# Fitting a nanobody to an ArsR-type helix-turn-helix domain

How do you grip a surface where opposite charges sit a few residues apart, with hydrophobic patches in between? That is the problem posed by this site on an HTH arsR-type domain-containing protein from an unclassified Sphingomonas. Burying its charged groups means replacing the water around them, while covering its nonpolar patches takes side chains of a matching shape.

Target sequence: MNSERIPTILAAAGHPTRFEVLRLLSGEKDGLAAGEIGRRLEVGQSTLSSHLKKLADADLVSTTRSGTTISYRLNRSTAEAVGKAMTEL

The starting binder, a 124-residue nanobody: QVQLVESGGGLVQAGDSLRLACAASGITGGISSMGWFRQAPGKEREYIARIIWSVDFTYYADSVKGRYTISRDNAKNTAYLQMNSLKPEDTANYYCAARGISTDDYGVGVTEYWGQGTQVTVSS

Here is the predicted structure of the unmutated complex.
């Protein structure tokens, strides 16, 4: 049952840019602001926002807000659950 | 304004079942996920179940796997937690949590919201 849903979550993570976002966030336990993600990946603001929305739809990222700054973090529990489901195929 | 309305808690005997519900309103950008944590007296809060909304993917803590089932009704923005074969050690305050998506001029946000909690007590 969960194995049938895994391809959809993997597709959300599988775009080259979105995977690079996840890799950056995996090394930043305190998260990264969207501007910093955009600078490191050389991705424009509107394009990055579209990617972040797709990651959020799959519950792969969460945010904290400080004023006008939104910082993104990896939802490690989601990543771990998907990883476990993959190993149990 | 976001609200999570919880229901379904109570006092039951070991072996009984209960169904918790959590209805979300005010999440205008859509629900990313919903789930439950629980906290027994003197213990740390324990994540127990979560459902990823868009794809109906579920996952559980080992302590409840096989006994609890989380599900959703997309039309009602409501998650349900079916708890079967309850044990005294399941006694806890159960908190609904939802991750909601918003978009504004500064970007895409994902905010976690919490219910007030509902008490589940399982007597032997």
């Amino acid at each position: 049952m969960n194995s049938e849903r895994i391809p959809t979550i993997l597709a959300a993570a599988g775009h080259p840019t979105r995977f690079e976002v996840l890799r950056l966030l995996s090394g930043e336990k305190d998260g990264l602001a969207a501007g910093e993600i955009g600078r490191r990946l050389e991705v424009g603001q509107s394009t990055l926002s579209s990617h972040l929305k797709k990651l959020a739809d799959a519950d792969l990222v969460s945010t904290t807000r400080s004023g006008t700054t939104i910082s993104y973090r990896l939802n490690r529990s989601t990543a771990e659950a998907v990883g476990k489901a993959m190993t149990e195929l | 304004q976001v609200q999570l309305v919880e229901s379904g808690g109570g006092l039951v005997q070991a072996g009984d079942s209960l169904r918790l519900a959590c209805a979300a309103s005010g999440i205008t950008g859509g629900i990313s996920s919903m789930g439950w944590f629980r906290q027994a007296p003197g213990k740390e809060r324990e994540y127990i179940a979560r459902i990823i909304w868009s794809v109906d993917f579920t996952y559980y803590a080992d302590s409840v796997k096989g006994r609890y089932t989380i599900s959703r009704d997309n039309a009602k923005n409501t998650a349900y937690l079916q708890m079967n074969s309850l044990k005294p050690e399941d006694t806890a305050n159960y908190y609904c949590a939802a991750r909601g998506i918003s978009t504004d001029d500064y970007g895409v946000g994902v905010t976690e919201y919490w219910g007030q909690g509902t008490q589940v007590t399982v007597s032997s």

The structures here are computed, and every effect on binding comes from a calculation on the interface rather than from an experiment. Residues are numbered sequentially along each chain, not by an antibody scheme.

At the outset, the nanobody's CDR2 lies against the target's helices around Ile9 and Ala81, its CDR3 reaches from Lys53 to the strands carrying Thr63 and Arg65, and all three CDRs meet at the target's Asp59. Each trial modifies the working design, meaning the best one so far.

## Trial 1: p.Val108Ile

The p.Val108Ile variant is predicted to bind more weakly than the working design. In CDR3, Val108 rests against the target's Lys53 while its backbone hydrogen-bonds to Tyr72. Isoleucine adds only a methylene, which may be too much here, but the variant's pose is too uncertain to show why. Valine stays.

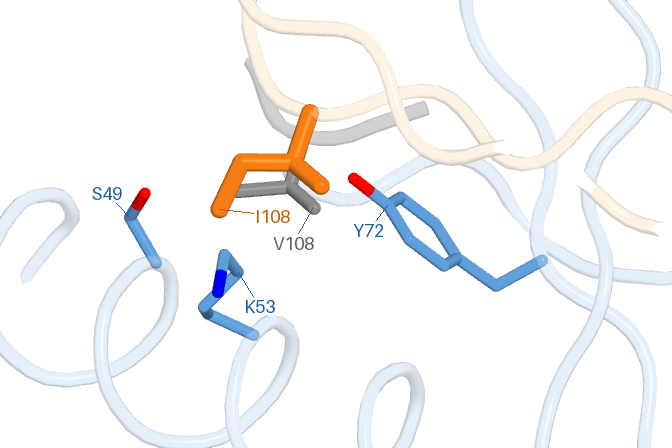
The p.Val108Ile mutation near target Ser49, Lys53 and Tyr72, with the old side chain gray, the new one orange and target residues blue. These views use one predicted model apiece and draw its polar contacts as dashes; a bond that most other predictions lack is treated as absent in the text.

## Trial 2: p.Ser54Lys

For binding to the target, p.Ser54Lys is predicted to be beneficial. Ser54, in CDR2, hydrogen-bonds to the backbone of the target's Asp57. Lysine instead lies along that aspartate and forms a salt bridge with it, which apparently outweighs the nearby positive charge of the target's Lys53. The binder's Thr58 and Tyr59 also gain hydrogen bonds to Asn2 and Ser77, respectively. Lys54 joins the working design.

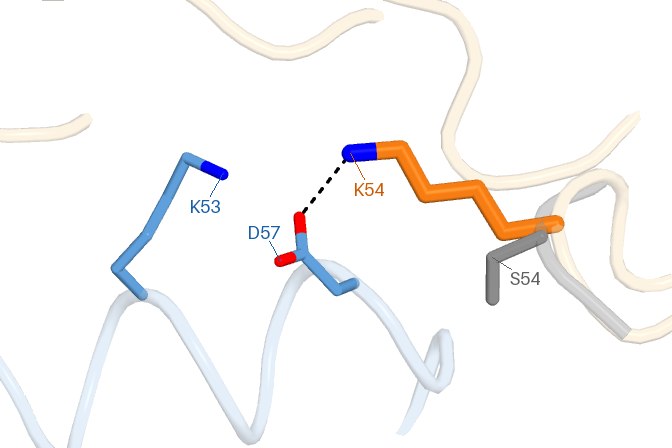
The p.Ser54Lys mutation beside target Lys53 and Asp57.

## Trial 3: p.Ser102Asp and p.Tyr106Leu

With p.Ser102Asp and p.Tyr106Leu, computed affinity seems about the same as the working design's. Both sit in CDR3. Ser102 has no lasting contact, whereas aspartate pairs with the target's Arg65; leucine leans on the target's Thr68 just as tyrosine does. The mutations may each matter little, or they may cancel. Neither is kept.

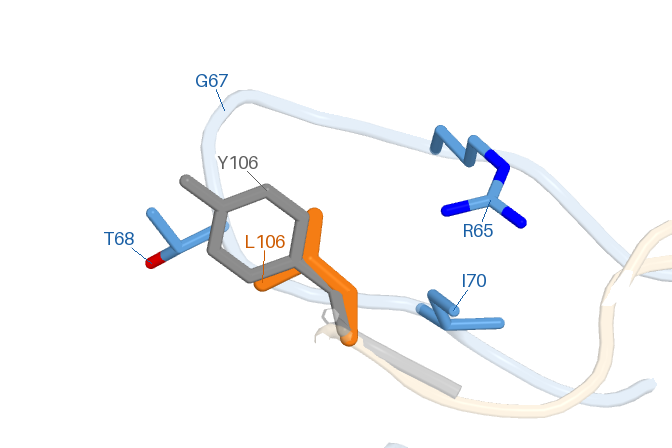
The p.Tyr106Leu mutation with target Arg65, Thr68 and Ile70.

## Trial 4: p.Asp56Pro and p.Val108Arg

In silico, p.Asp56Pro with p.Val108Arg should lower affinity sharply. The binder's Asp56, in CDR2, holds the target's Arg5 through a salt bridge, packing and a backbone hydrogen bond. Proline has no charge and restricts the backbone, while arginine at 108 would bring a long, positive side chain toward the target's Lys53. Either could be responsible, and no reliable pose emerges to separate them. Both are dropped.

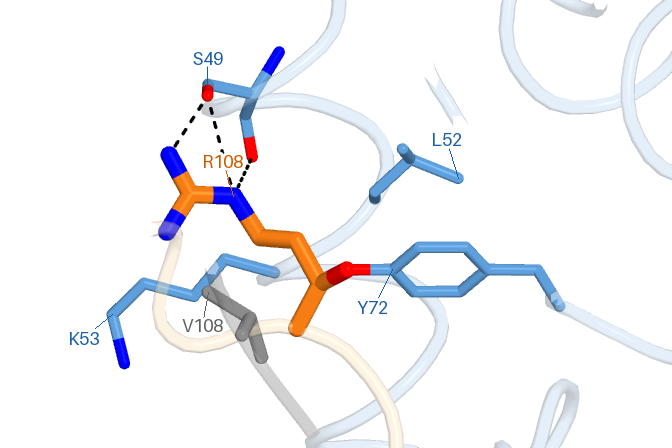
The p.Val108Arg mutation among target Ser49, Leu52, Lys53 and Tyr72.

## Trial 5: p.Ser33Thr and p.Ser102Asp

Here the variant carries p.Ser33Thr and p.Ser102Asp, and its predicted binding is far weaker than the working design's. Ser33, in CDR1, sits against the target's Asp59 and hydrogen-bonds to it. Since Asp102 appears in trial 3 without a net penalty, suspicion falls on threonine's extra methyl group. That remains a guess, because neither mutation is tested alone and the variant cannot be placed with confidence. Both serines stay.

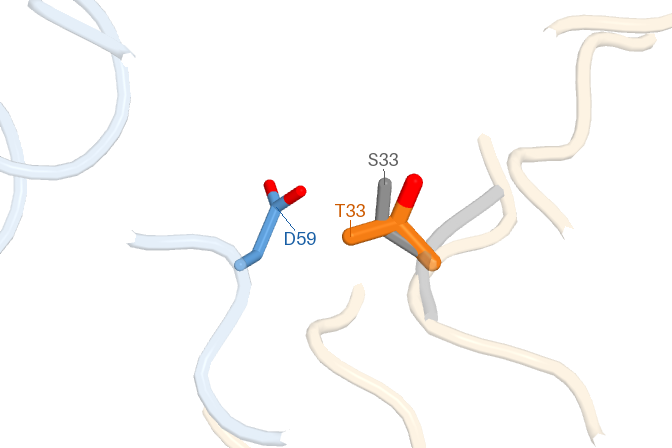
The p.Ser33Thr mutation next to target Asp59.

## Trial 6: p.Ser32Ala and p.Thr103Val

Together, p.Ser32Ala and p.Thr103Val are highly beneficial for modelled binding. In CDR1, Ser32 hydrogen-bonds to the target's Asp59 and the backbone of Ala56; alanine simply nestles against Asp59. In CDR3, Thr103 has no stable partner, whereas valine meets the target's Lys53, whose hydrocarbon stem suits a nonpolar neighbour.

The binder's Ile52 also reaches Thr78, while its Thr58 loses the bond to Asn2 and its Lys65 a salt bridge to Glu88. Shedding hydroxyls that are costly to bury may explain the gain, though the credit cannot be divided. Both mutations are carried forward.

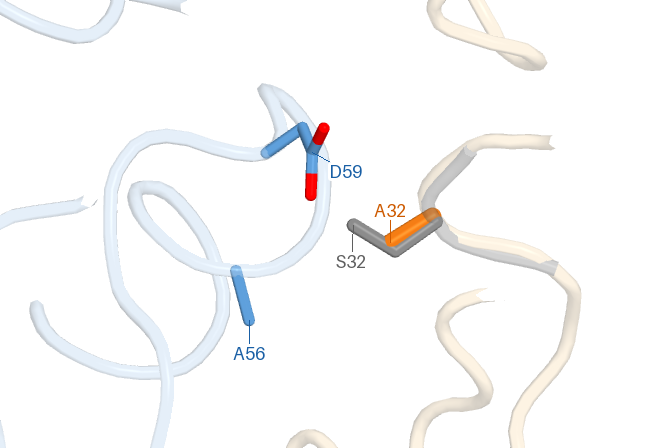
The p.Ser32Ala mutation with target Ala56 and Asp59.

## Trial 7: p.Asp56Gly

The p.Asp56Gly variant's computed affinity appears far lower than the working design's. Glycine removes the side chain that packs and pairs with the target's Arg5, and it may also loosen CDR2. The resulting pose is unreliable, so either explanation is tentative. Aspartate is retained.

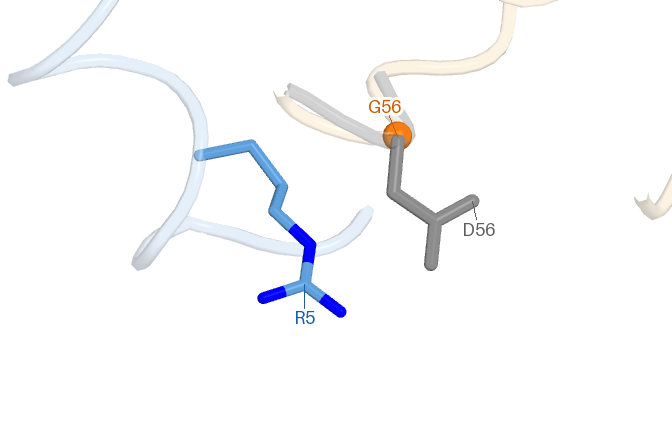
The p.Asp56Gly variant laid onto the earlier design's pose, beside target Arg5.

## Trial 8: p.Val108Leu and p.Val110Asn

Combining p.Val108Leu and p.Val110Asn should, in silico, greatly reduce affinity. These CDR3 valines hold the loop against the target's strands through backbone hydrogen bonds, Val108 to Tyr72 and Val110 to Thr63. Their side chains cover Lys53, and Ala56 and Ser62, respectively. Leucine is bulkier and asparagine polar, and neither favors an extended backbone as valine does. With no trustworthy pose, the cause stays open, and both are discarded.

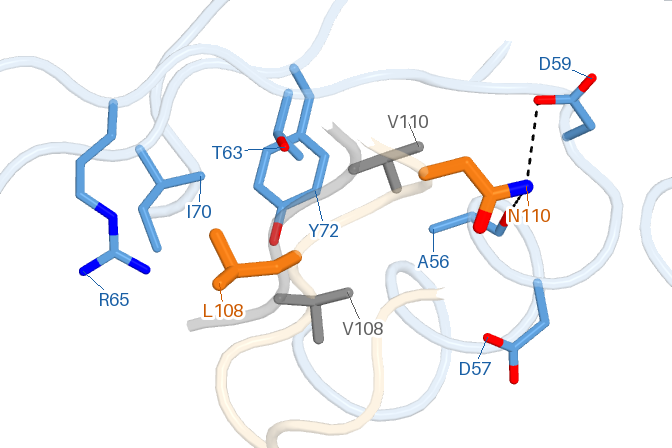
The p.Val108Leu and p.Val110Asn mutations near target Ala56, Thr63 and Tyr72.

## Trial 9: p.Ile52His

Next is p.Ile52His, whose predicted binding falls far below the working design's. Ile52, in CDR2, fits among the target's Ala58, Asp59 and Thr78. A flat, polar ring is probably a poor substitute for a branched hydrocarbon there, although the variant yields no dependable pose to confirm it. Isoleucine stays.

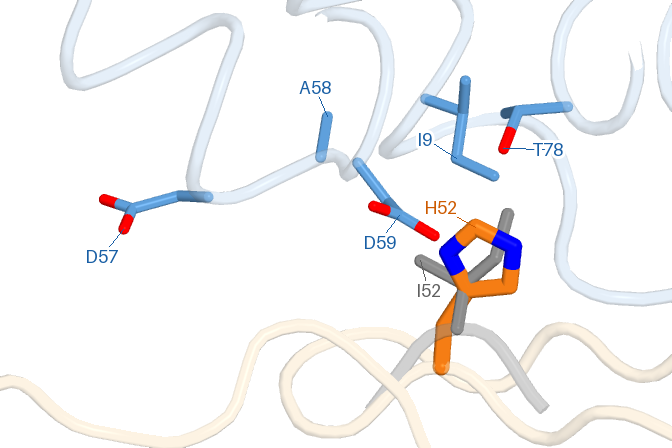
The p.Ile52His mutation among target Ala58, Asp59 and Thr78.

## Trial 10: p.Asp104Glu

For predicted binding, p.Asp104Glu is detrimental. Asp104, in CDR3, forms a salt bridge with the target's Arg65. Glutamate has the same charge but loses that pairing and merely grazes Ile70. Its extra methylene seems to carry the carboxylate out of position, so the working design keeps aspartate.

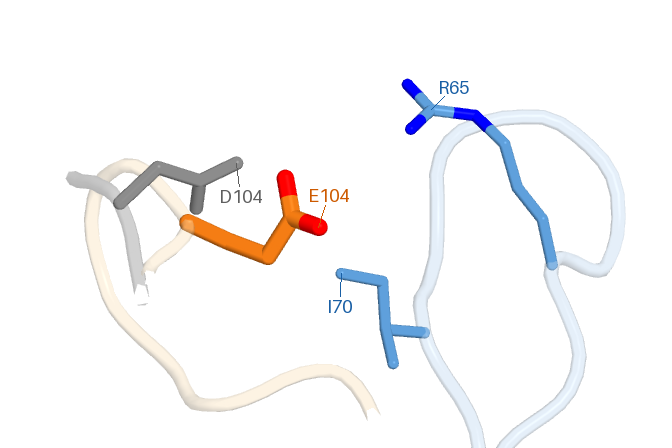
The p.Asp104Glu mutation with target Arg65 and Ile70.

## Trial 11: p.Arg99His and p.Gly107Tyr

With p.Arg99His and p.Gly107Tyr, both in CDR3, modelled affinity looks much lower than the working design's. Histidine still touches and hydrogen-bonds to the target's Asp59, but arginine's salt bridge is gone. Gly107 only brushes Ile70 and Tyr72, whereas tyrosine extends to the target's Ala34.

The binder's Tyr106 shifts from Thr68 to Gln45, and its Ile52 leaves Thr78. Renewed links to the target's Asn2 and Glu88 evidently do not compensate. The lost charge, a displaced loop or both could be at fault, and neither mutation is kept.

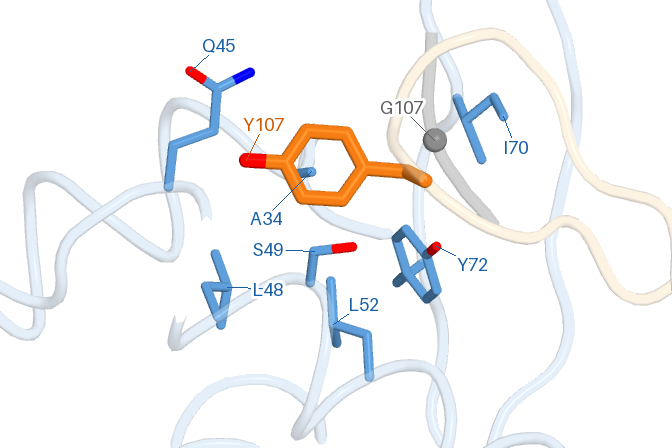
The p.Gly107Tyr mutation with target Ala34, Gln45, Ile70 and Tyr72.

## Trial 12: p.Asp56Trp

In silico, p.Asp56Trp should cut affinity substantially. Tryptophan still lies against the target's Arg5 and gains a backbone hydrogen bond to it, as the binder's Val55 loses its own. Other contacts shuffle, but the salt bridge to Arg5 disappears. Proline, glycine and tryptophan all lack aspartate's charge, which suggests that this arginine needs an acidic partner. Asp56 remains.

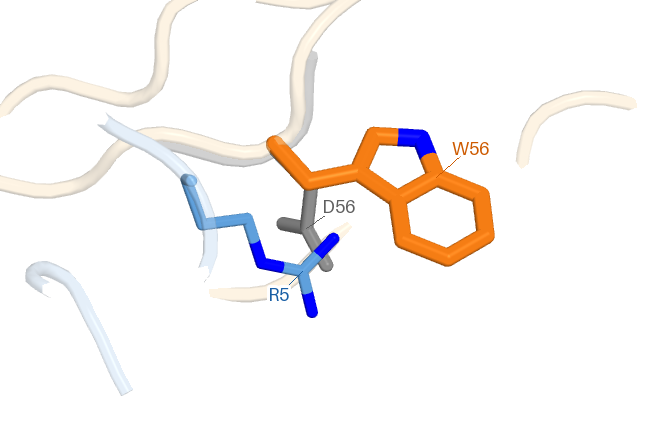
The p.Asp56Trp mutation beside target Arg5.

## Trial 13: p.Ser33Glu and p.Thr58Asn

This variant pairs p.Ser33Glu with p.Thr58Asn, and it is predicted to bind far more weakly than the working design. Glutamate replaces serine's hydrogen bond to the target's Asp59 with a like charge. At CDR2 position 58, neither residue has a steady contact. The binder's Ile52 loses Ala58, its Phe57 loses Val82, and its Val110 loses a backbone pairing with Thr63. Repulsion is the likelier cause, though it is not isolated. Both mutations are dropped.

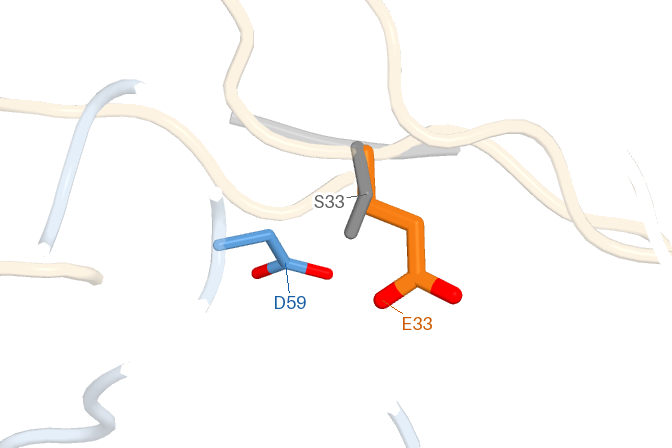
The p.Ser33Glu mutation next to target Asp59.

## Trial 14: p.Val110Leu

For binding, p.Val110Leu is computed to be strongly detrimental. Val110 tucks against the target's Ala56 and Ser62 while its backbone pairs with Thr63. Leucine is also nonpolar, but longer and branched further out. Taken with asparagine in trial 8, this hints that valine's compact shape matters, though neither variant has a credible pose. Valine stays.

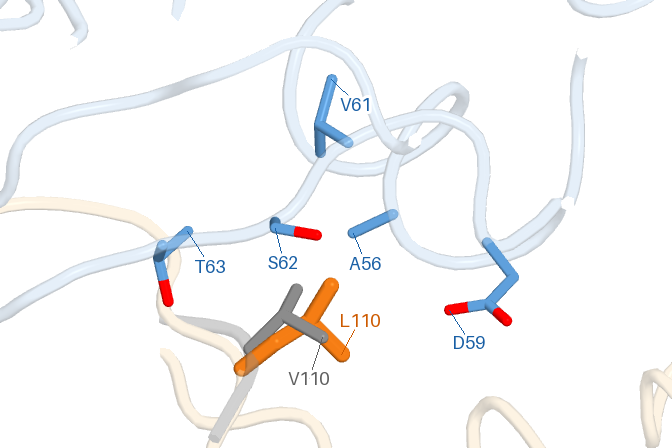
The p.Val110Leu mutation near target Ala56, Ser62 and Thr63.

## Trial 15: p.Ala32Val

The p.Ala32Val variant's predicted affinity is seemingly far below the working design's. Ala32 already touches the target's Asp59, so two more methyl groups may crowd that contact. The model cannot settle on a pose, leaving this an inference. Alanine is retained.

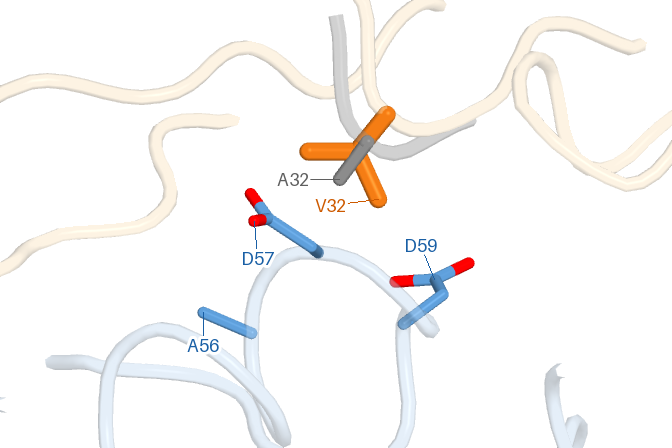
The p.Ala32Val mutation with target Ala56, Asp57 and Asp59.

## Trial 16: p.Arg50Asn and p.Gly109Glu

In silico, p.Arg50Asn with p.Gly109Glu should raise affinity. At CDR2 position 50, both arginine and asparagine hardly reach the target's Asp59. In CDR3, Gly109 only skims Thr63 and Ile70, whereas glutamate lies along the target's Arg65 and forms a salt bridge with it.

The binder's Arg99 gains packing with Asp59 and a hydrogen bond to the Val61 backbone, and its Thr58 regains Asn2. Its Tyr59 loses the bond to Ser77, and its Val110 a backbone pairing with Thr63. The new salt bridge is a plausible explanation, but Asn50 may contribute too. Both enter the working design.

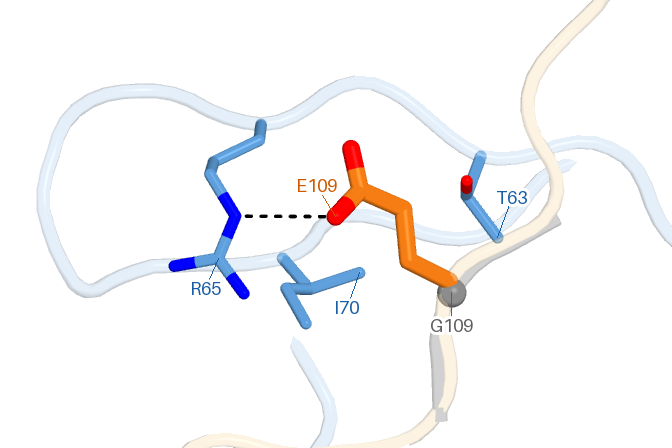
The p.Gly109Glu mutation with target Thr63, Arg65 and Ile70.

## Trial 17: p.Ala32Leu

Now p.Ala32Leu is assessed, and its predicted binding is much weaker than the working design's. Leucine leaves the target's Asp59 for Ala56 and Asp57. The binder's Ser33 stops packing against Asp59, and its Ile52 loses Ala58 and Thr78, although its Lys65 regains Glu88. As with valine, extra bulk seems not to fit, here apparently prying neighbours off the target. Alanine stays.

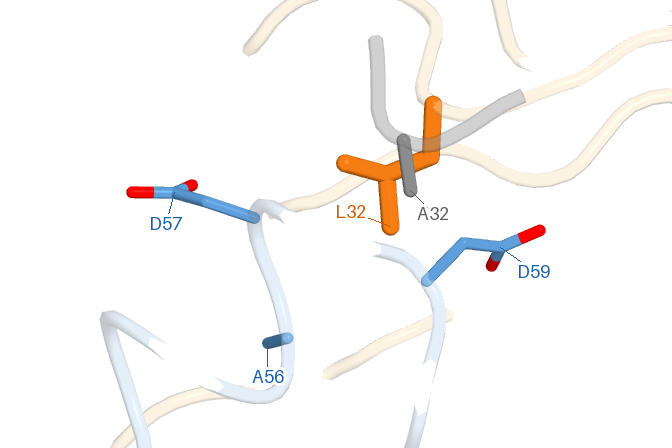
The p.Ala32Leu mutation with target Ala56, Asp57 and Asp59.

## The final design

The best design overall comes from trial 16 and carries p.Ser32Ala, p.Arg50Asn, p.Ser54Lys, p.Thr103Val and p.Gly109Glu. It is predicted to bind far better than the starting nanobody, with a confidently modelled interface.

Final sequence: QVQLVESGGGLVQAGDSLRLACAASGITGGIASMGWFRQAPGKEREYIANIIWKVDFTYYADSVKGRYTISRDNAKNTAYLQMNSLKPEDTANYYCAARGISVDDYGVEVTEYWGQGTQVTVSS

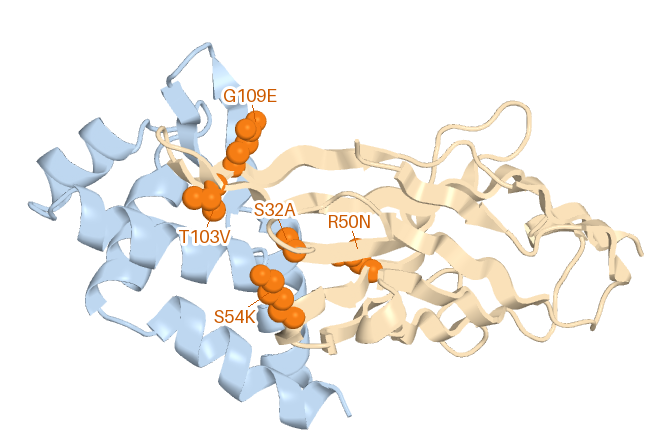
The whole final complex, with the target pale blue, the binder pale orange and the side chains that differ from the start as orange spheres.

## What this target wants from a binder

The predictions favor well-placed complementary charges. The binder's Asp56 meets the target's Arg5, Lys54 meets Asp57, Arg99 meets Asp59, and Asp104 and Glu109 share Arg65. Reach matters too, since glutamate cannot stand in for aspartate at 104.

Around the target's Asp59, they favor small residues: alanine at binder position 32 and serine at 33, alongside the nonpolar Ile52. Valines at 108 and 110 hold CDR3 against the strands, while Ile101 and Val103 cover the target's Lys53. The binder's Val55 and Phe57 cover the helical patch around Ile9, though no trial tests them.

The predictions argue against extra bulk at binder positions 32, 108 and 110, histidine at 52, losing the acid at 56 and, less certainly, putting an acid at 33. Even chemically conservative swaps can be costly where the modelled fit is already close.